A nanobody against a MoaD/ThiS family protein

The surface this nanobody covers is made of beta strands, the loops beside them and a bit of helix on a MoaD/ThiS family protein from Solirubrobacterales. All structures and binding effects here are model predictions, so experiments might show something different.

Target sequence: MIHVRVRLGVGLARLAPAPVVSLDLPDDATVADALASLGAAQPDLAGPLHSALPVVGGEHAHRGRPLASGDEVALLMPISGGT

Starting nanobody: QVQLQESGGGLVQAGGSLRLSCAASGGTFSIASAAWFRQAPGKAREFAAGIDWSDGKTDYEDSVKGRFTISRDNAKNTMYLQMNSLKPEDTAVYYCAASEIFIVNLRSFEEDYDYWGKGTQVTVSS

Folding the sequences together gives this model.
Amino acid sequence: MIHVRVRLGVGLARLAPAPVVSLDLPDDATVADALASLGAAQPDLAGPLHSALPVVGGEHAHRGRPLASGDEVALLMPISGGT
Amino acid sequence: QVQLQESGGGLVQAGGSLRLSCAASGGTFSIASAAWFRQAPGKAREFAAGIDWSDGKTDYEDSVKGRFTISRDNAKNTMYLQMNSLKPEDTAVYYCAASEIFIVNLRSFEEDYDYWGKGTQVTVSS
Repeated sequence: MIHVRVRLGVGLARLAPAPVVSLDLPDDATVADALASLGAAQPDLAGPLHSALPVVGGEHAHRGRPLASGDEVALLMPISGGT
Repeated sequence: QVQLQESGGGLVQAGGSLRLSCAASGGTFSIASAAWFRQAPGKAREFAAGIDWSDGKTDYEDSVKGRFTISRDNAKNTMYLQMNSLKPEDTAVYYCAASEIFIVNLRSFEEDYDYWGKGTQVTVSS
């Protein structure tokens, strides 16, 4: 099992008990697996997670990207052009 | 600063019961996950019971399952450990722990718990 933290952006954090979530995942887990585990633990997030932009190591991460123990996945919501 | 304080420890005969309390005070603190850990003499500190503060879901170490019950009172920022059918091997210092992180697997990683009490001794005589 690997230990992964997910940091929820403001729009997502309102749907969870806390803005940071700690997950146990299989050794071969990907970003997609982390999001699936999070959505199972917090069903209110399952829908919004489809629109989230994962960030690992300061870079946007493909959902197929493998994770390692100690990784943090930040989940951002896309921002339309703004003022 | 947030402080956790355990109470309710003591000496009890095997087969007896104790109820531990853990009160949180000080500062702006939103509990998301909480647990009881225990440390027997000469051993590493181990998870005993945990609770998800939002929905009340619990998890237990196998050796205490069915004998220990964790609960919480959101209004008082207090959690409890009811310990029944106590055995000499339950003798340990019991620590309450809490986190502002939502910990999906409550027993997986001790380092996810940022706040700790000083511990209360539980001694079970044969």

Numbering runs sequentially along each chain, not by an antibody scheme. The binder's CDR3 loop lies along the target strand running from Val20 to Asp24. Each mutant is built on the baseline, the best design so far, and compared with it. Swaps are always in the binder.

Q: Does Val104Pro+Ser108Asp+Phe109Tyr render the binder less effective at binding the target?

A: Yes, far less by prediction, and the model cannot place the mutant reliably. In CDR3, Val104 makes a backbone hydrogen bond with target Ser22, Ser108 hydrogen-bonds to target Asp24, and Phe109 rests on target His3. Proline lacks a backbone NH and an aspartate could repel Asp24, so either may contribute.

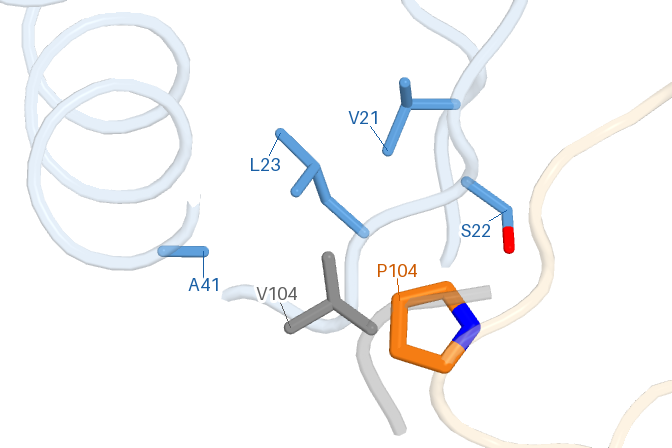
Val104Pro near target Ser22, Leu23 and Ala41, with the old side chain gray, the new one orange and target residues blue. In every panel, a dashed line is a polar contact in that particular model; some don't hold up in repeat predictions, and the text doesn't count them.

Q: If we make Phe109Thr+Asp112Thr, do we lose affinity?

A: Yes, predicted affinity falls steeply, and no dependable complex emerges. Asp112 in CDR3 forms a salt bridge with target Arg5 and hydrogen bonds with target His3 and Ser22. The swaps remove both that charge and the ring covering His3, and we cannot separate their costs.

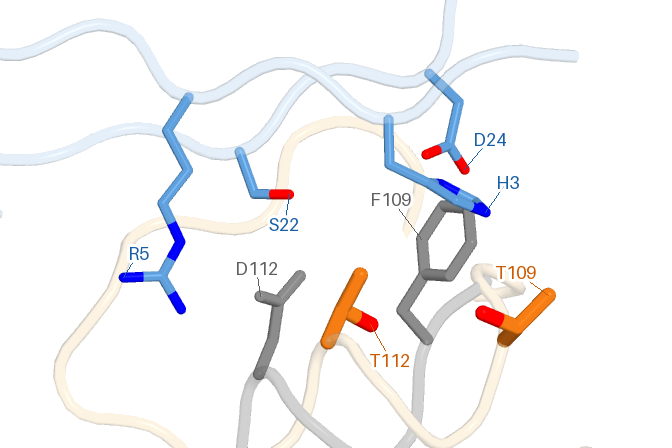
Phe109Thr+Asp112Thr near target His3, Arg5 and Ser22.

Q: Rank Ile101Glu+Phe102Asn against the baseline: which binds more strongly?

A: The baseline, by a wide predicted margin; the mutant's placement is uncertain. Ile101 lies against target Arg5, Val20, Val21 and Ser22. Phe102 meets target Pro17, Val21 and Gln42 while its backbone pairs with the strand. Polar replacements probably suit this largely greasy patch poorly.

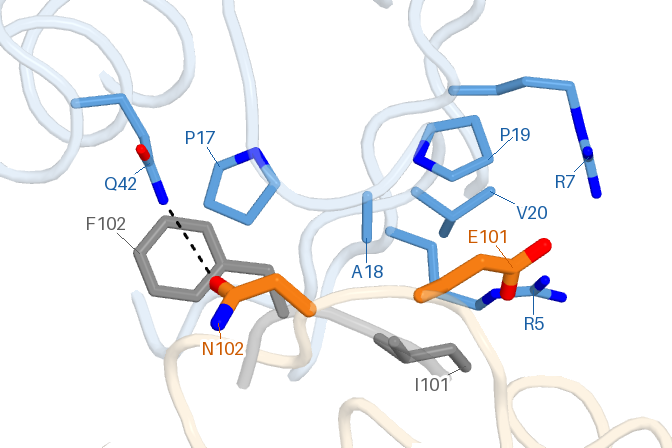
Ile101Glu+Phe102Asn near target Arg5, Pro17, Val20 and Gln42.

Q: Does Ile103Arg+Val104Phe make the binder less effective?

A: Yes, it is predicted to be much weaker, with no trustworthy binding mode. Ile103 leans on target Ser22, and Val104 nestles against target Leu23 and Ala41. Both replacements are bulkier and one is charged, which may disturb the close fit between loop and strand.

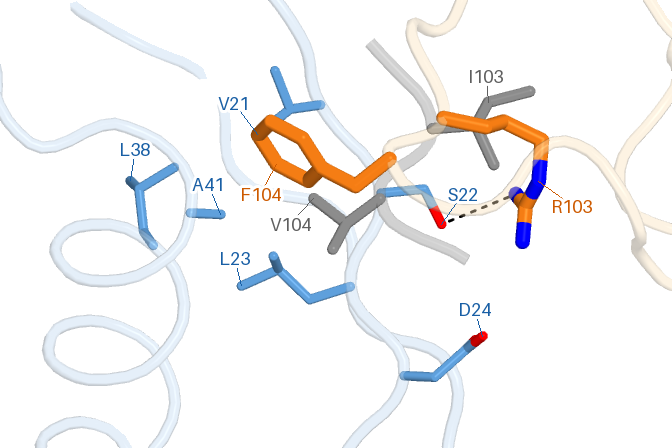
Ile103Arg+Val104Phe near target Ser22, Leu23 and Ala41.

Q: If we make Ile101Leu+Phe102Val+Phe109Leu, do we lose affinity?

A: Yes, computed affinity drops sharply, and the model finds no convincing complex. The residues facing target Val20, Pro17 and His3 all remain hydrophobic, so greasiness alone seems insufficient. Shape probably matters at one or more of these positions.

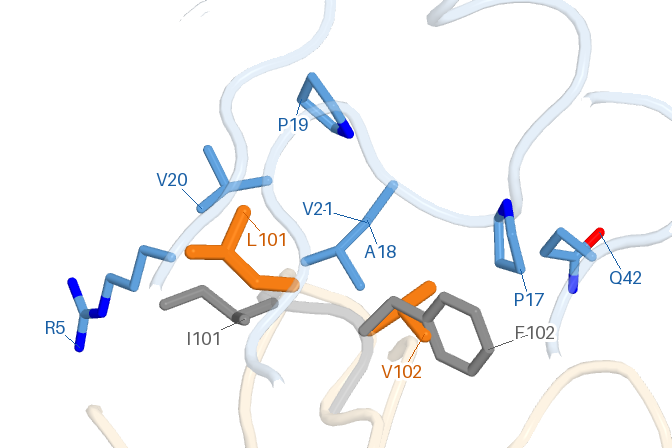
Ile101Leu and Phe102Val, overlaid on the baseline's pose, near target Arg5, Pro17, Val20 and Val21.

Q: Rank Glu100Pro+Glu111Ser against the baseline: which binds more strongly?

A: The baseline is predicted to be stronger. CDR3 position 100 grazes target Ala18 before and after. Ser111 gives up the glutamate's faint contact with target His3 and Arg5, and Ile103 loses its packing against Ser22. Altered loop shape is a possible cause.

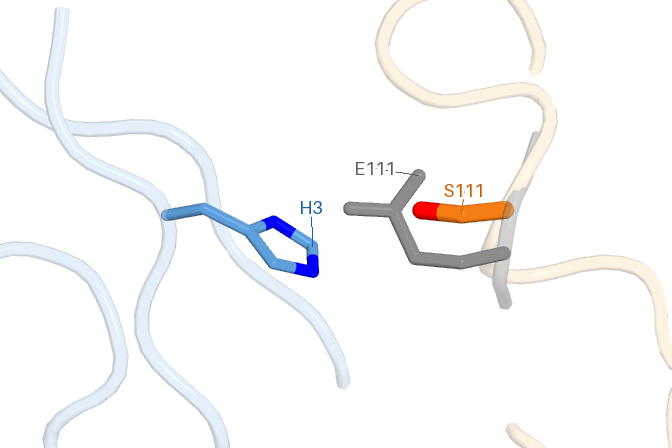
Glu111Ser near target His3.

Q: Does Glu100Lys leave the binder less effective?

A: No, it looks about equally effective in the model, and the baseline stays. Lysine, like glutamate, only brushes target Ala18. Reversing the charge changes little, which suggests that charge is unimportant at this edge of the site.

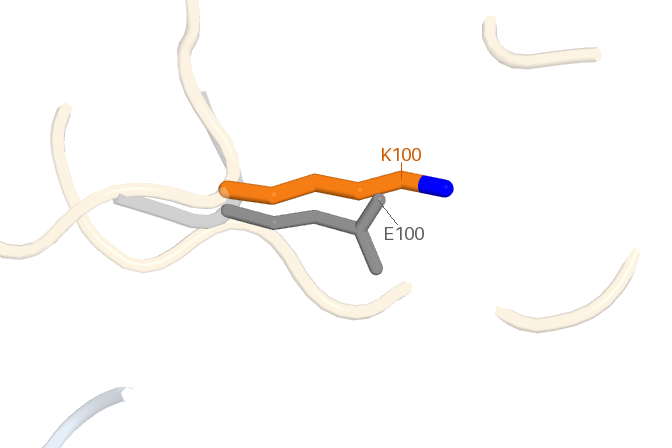
Glu100Lys, with no target residue close enough to draw.

Q: If we make Ile103Thr, do we lose affinity?

A: Yes, predicted affinity plunges, and the mutant cannot be docked with confidence. That is a large price for a residue whose only partner is target Ser22. Threonine is also beta-branched but is smaller and polar, so isoleucine's hydrophobic bulk may help support the loop.

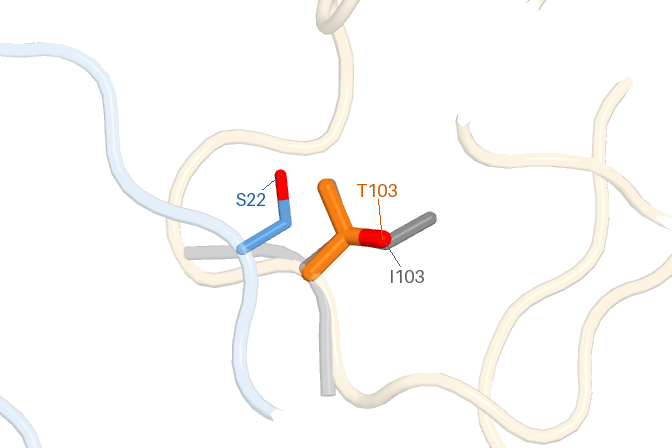
Ile103Thr beside target Ser22.

Q: Rank Glu111Pro against the baseline: which binds more strongly?

A: The mutant is predicted to be stronger, and it becomes the baseline. The glutamate skims target His3 and Arg5, while proline skims only Arg5, so new contacts do not explain the gain. Proline restricts the backbone and may steady the loop next to Asp112.

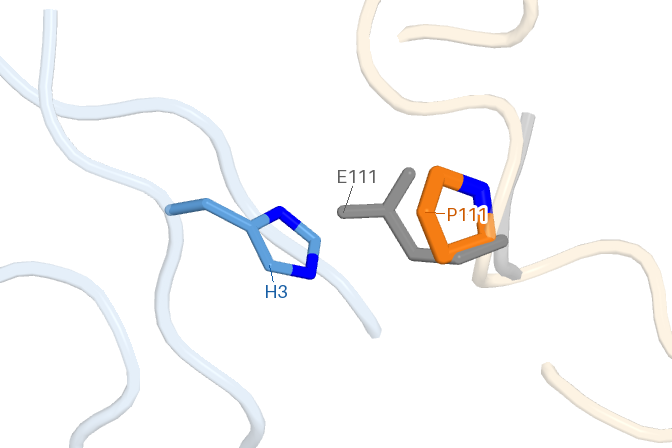
Glu111Pro near target His3.

Q: Does Glu100Asp+Phe102Val+Asp112His render the binder less effective?

A: Yes, far less in the model, which offers no reliable pose. Position 100 is peripheral, so the other swaps are likelier causes. Valine has less reach toward target Pro17 and Val21, and histidine cannot supply the negative charge that pairs with target Arg5.

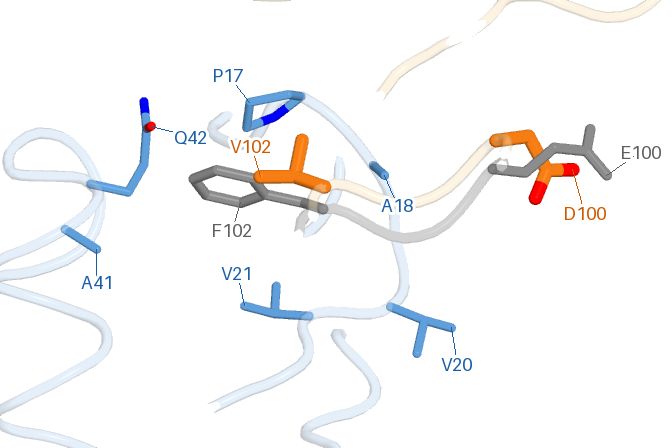
Glu100Asp and Phe102Val, overlaid on the baseline's pose, near target Pro17, Ala18 and Val21.

Q: If we make Ser54Ala+Phe102Ile+Asp112Ser, do we lose affinity?

A: Yes, expected affinity falls heavily, and how the mutant would sit is unclear. Ser54 in CDR2 and Phe102 both touch target Pro17, and both change shape here. Ser112 also lacks the charge for the Arg5 salt bridge, so no single swap can be blamed.

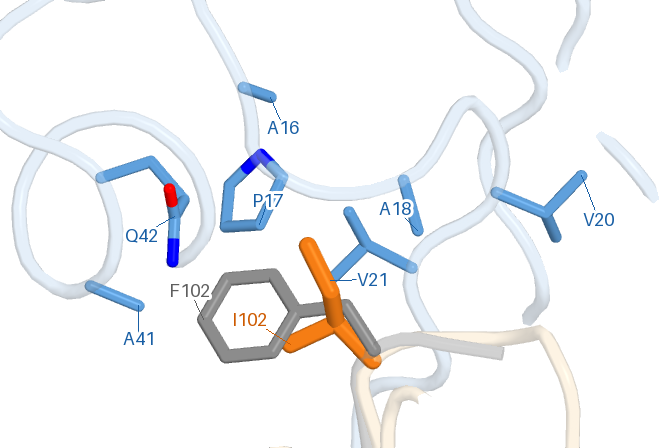
Phe102Ile near target Pro17, Val21 and Gln42.

Q: Rank Asp112Asn against the baseline: which binds more strongly?

A: The baseline, according to the prediction. Asparagine keeps the hydrogen bond to target Ser22 but loses the one to His3, and the Arg5 salt bridge becomes just a hydrogen bond. Ile103's packing on Ser22 also fades. Since the two side chains are nearly the same size, the charge itself appears valuable.

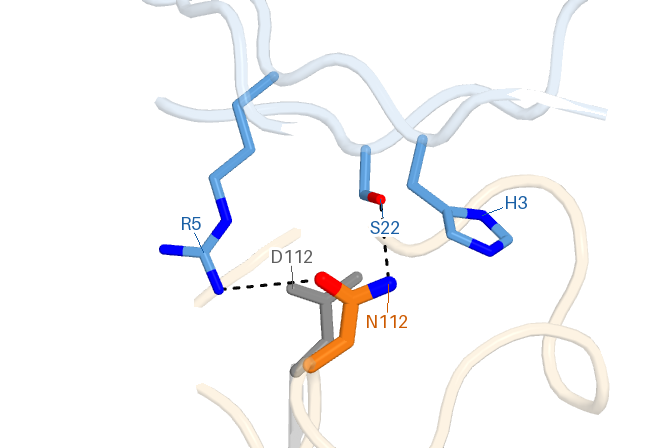
Asp112Asn near target His3, Arg5 and Ser22.

Q: Does Asp52Arg+Phe102Leu make the binder less effective?

A: No, it is predicted to be more effective, and both swaps join the baseline. Leu102 keeps the contacts with target Pro17 and Val21 and the backbone bonds to Val20 and Ser22. It also reaches Gln42, which Phe102 no longer does in the Pro111 design, although Ile103 eases away from Ser22. CDR2 position 52 has no lasting target contact either way. Leucine may fit better, but the credit belongs to the pair.

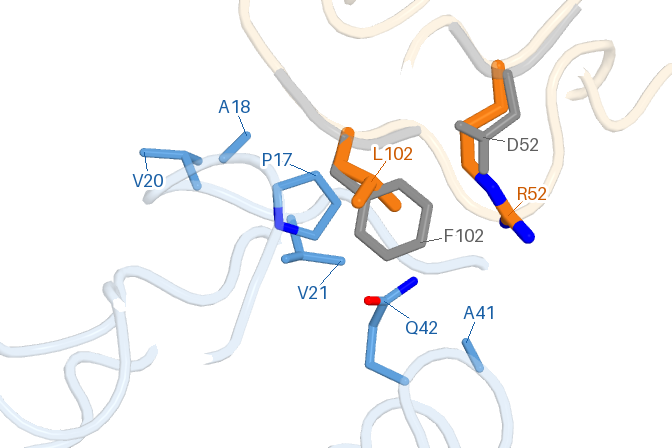
Asp52Arg+Phe102Leu with target Pro17, Val21 and Gln42.

Q: If we make Ser54Tyr+Asn105Tyr+Phe109Tyr, do we lose affinity?

A: Yes, modelled affinity falls a long way. Tyr54 still touches target Pro17 and adds a hydrogen bond to Gln42, and Tyr109 stays on His3. In CDR3, however, Tyr105 merely lies against target Asp24, where asparagine makes a hydrogen bond. That loss or the added bulk may outweigh the new bond.

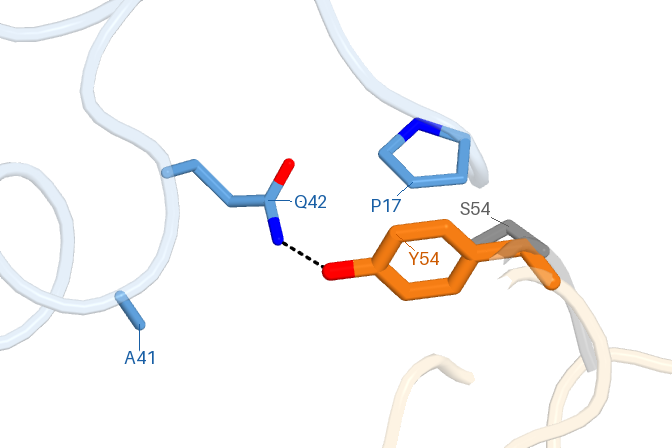
Ser54Tyr near target Pro17, Ala41 and Gln42.

Q: Rank Ala34Met against the baseline: which binds more strongly?

A: The baseline has the stronger predicted binding. Neither residue at this CDR1 position holds a contact with the target, so the interface offers no explanation. The longer methionine might crowd the nanobody's own loops.

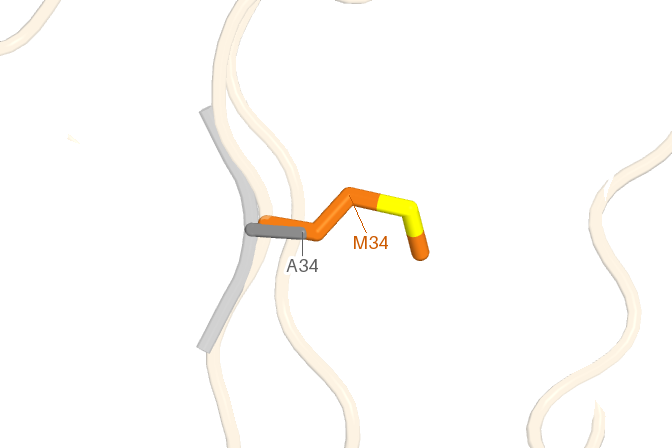
Ala34Met, with no target residue close enough to draw.

Q: Does Lys57Tyr+Arg107Lys+Asp114Gln render the binder less effective?

A: No, the model makes it more effective, and all three swaps enter the baseline. Position 57 in CDR2 and positions 107 and 114 in CDR3 have no persistent target contact before or after. The benefit is presumably indirect and cannot be assigned to one swap.

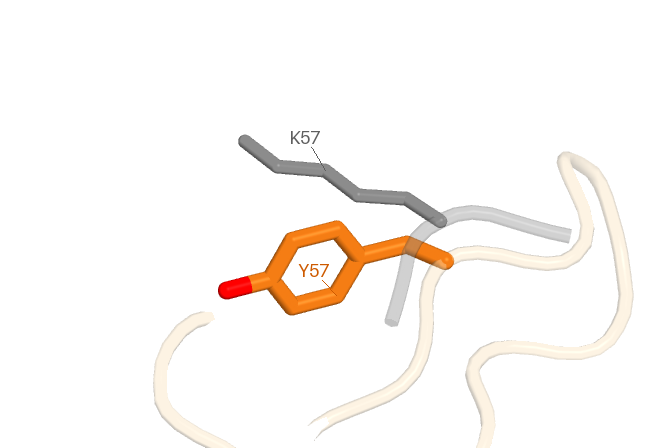
Lys57Tyr, with no target residue close enough to draw.

Q: If we make Ala34Met+Ile103Thr, do we lose affinity?

A: Yes, predicted affinity falls greatly. Met34 stays clear of the target, position 103 only grazes target Ser22 with either side chain, and Asn105 gains packing against Asp24. These contacts do not account for the drop, but each swap also hurts alone.

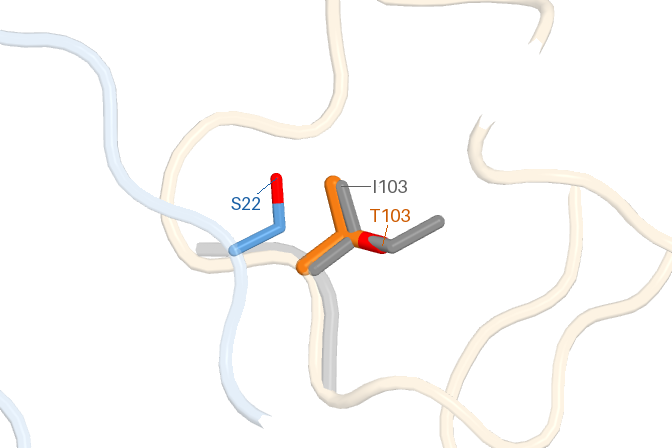
Ile103Thr next to target Ser22.

Q: Rank Ala34Met+Ile103Thr+Tyr113Met against the baseline: which binds more strongly?

A: The baseline is predicted to be far stronger. Positions 34 and 113, the latter in CDR3, do not engage the target, and Thr103 again just brushes Ser22. Phe109 picks up contacts with target Ser22 and Leu23, yet these do not rescue the mutant.

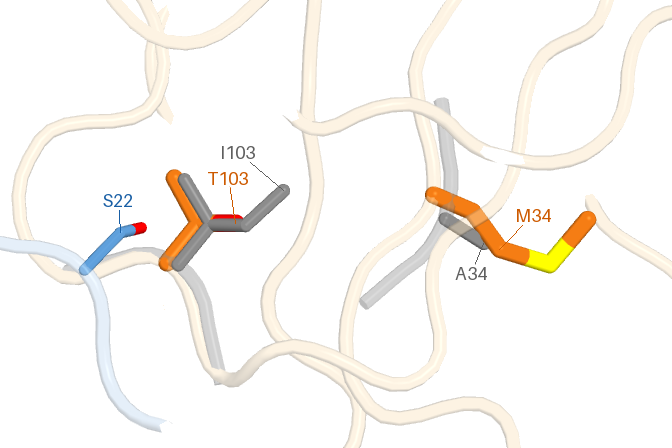
Ala34Met+Ile103Thr with target Ser22.

The best design carries Asp52Arg+Lys57Tyr+Phe102Leu+Arg107Lys+Glu111Pro+Asp114Gln. It is predicted to bind far better than the start, with a confidently modelled interface.

Final nanobody: QVQLQESGGGLVQAGGSLRLSCAASGGTFSIASAAWFRQAPGKAREFAAGIRWSDGYTDYEDSVKGRFTISRDNAKNTMYLQMNSLKPEDTAVYYCAASEILIVNLKSFEPDYQYWGKGTQVTVSS

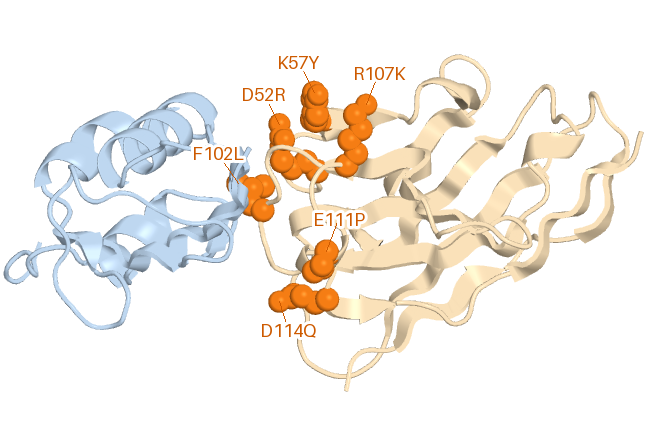
The whole final complex, with the target pale blue, the binder pale orange and the changed side chains as orange spheres.

For this target, the predictions favor a CDR3 whose backbone at 102 and 104 pairs with target Val20 and Ser22. Hydrophobic side chains flank that pairing: Ile101 over Arg5 and Val20 to Ser22, Leu102 against Pro17, Val21 and Gln42, and Val104 against Leu23 and Ala41. Phe109 covers target His3, and the small Ser54 touches Pro17. The polar needs appear to be a negative charge at 112 for target Arg5 and neutral hydrogen-bond partners at 105 and 108 for Asp24. Away from the main contacts, the predictions favor Ile103 and Pro111 and tolerate either charge at 100.

The clearest things to avoid are threonine at 103, methionine at 34 and neutralizing Asp112. Polar swaps at 101 and 102, valine or isoleucine at 102, and proline or phenylalanine at 104 also look risky, though they appear only alongside other swaps.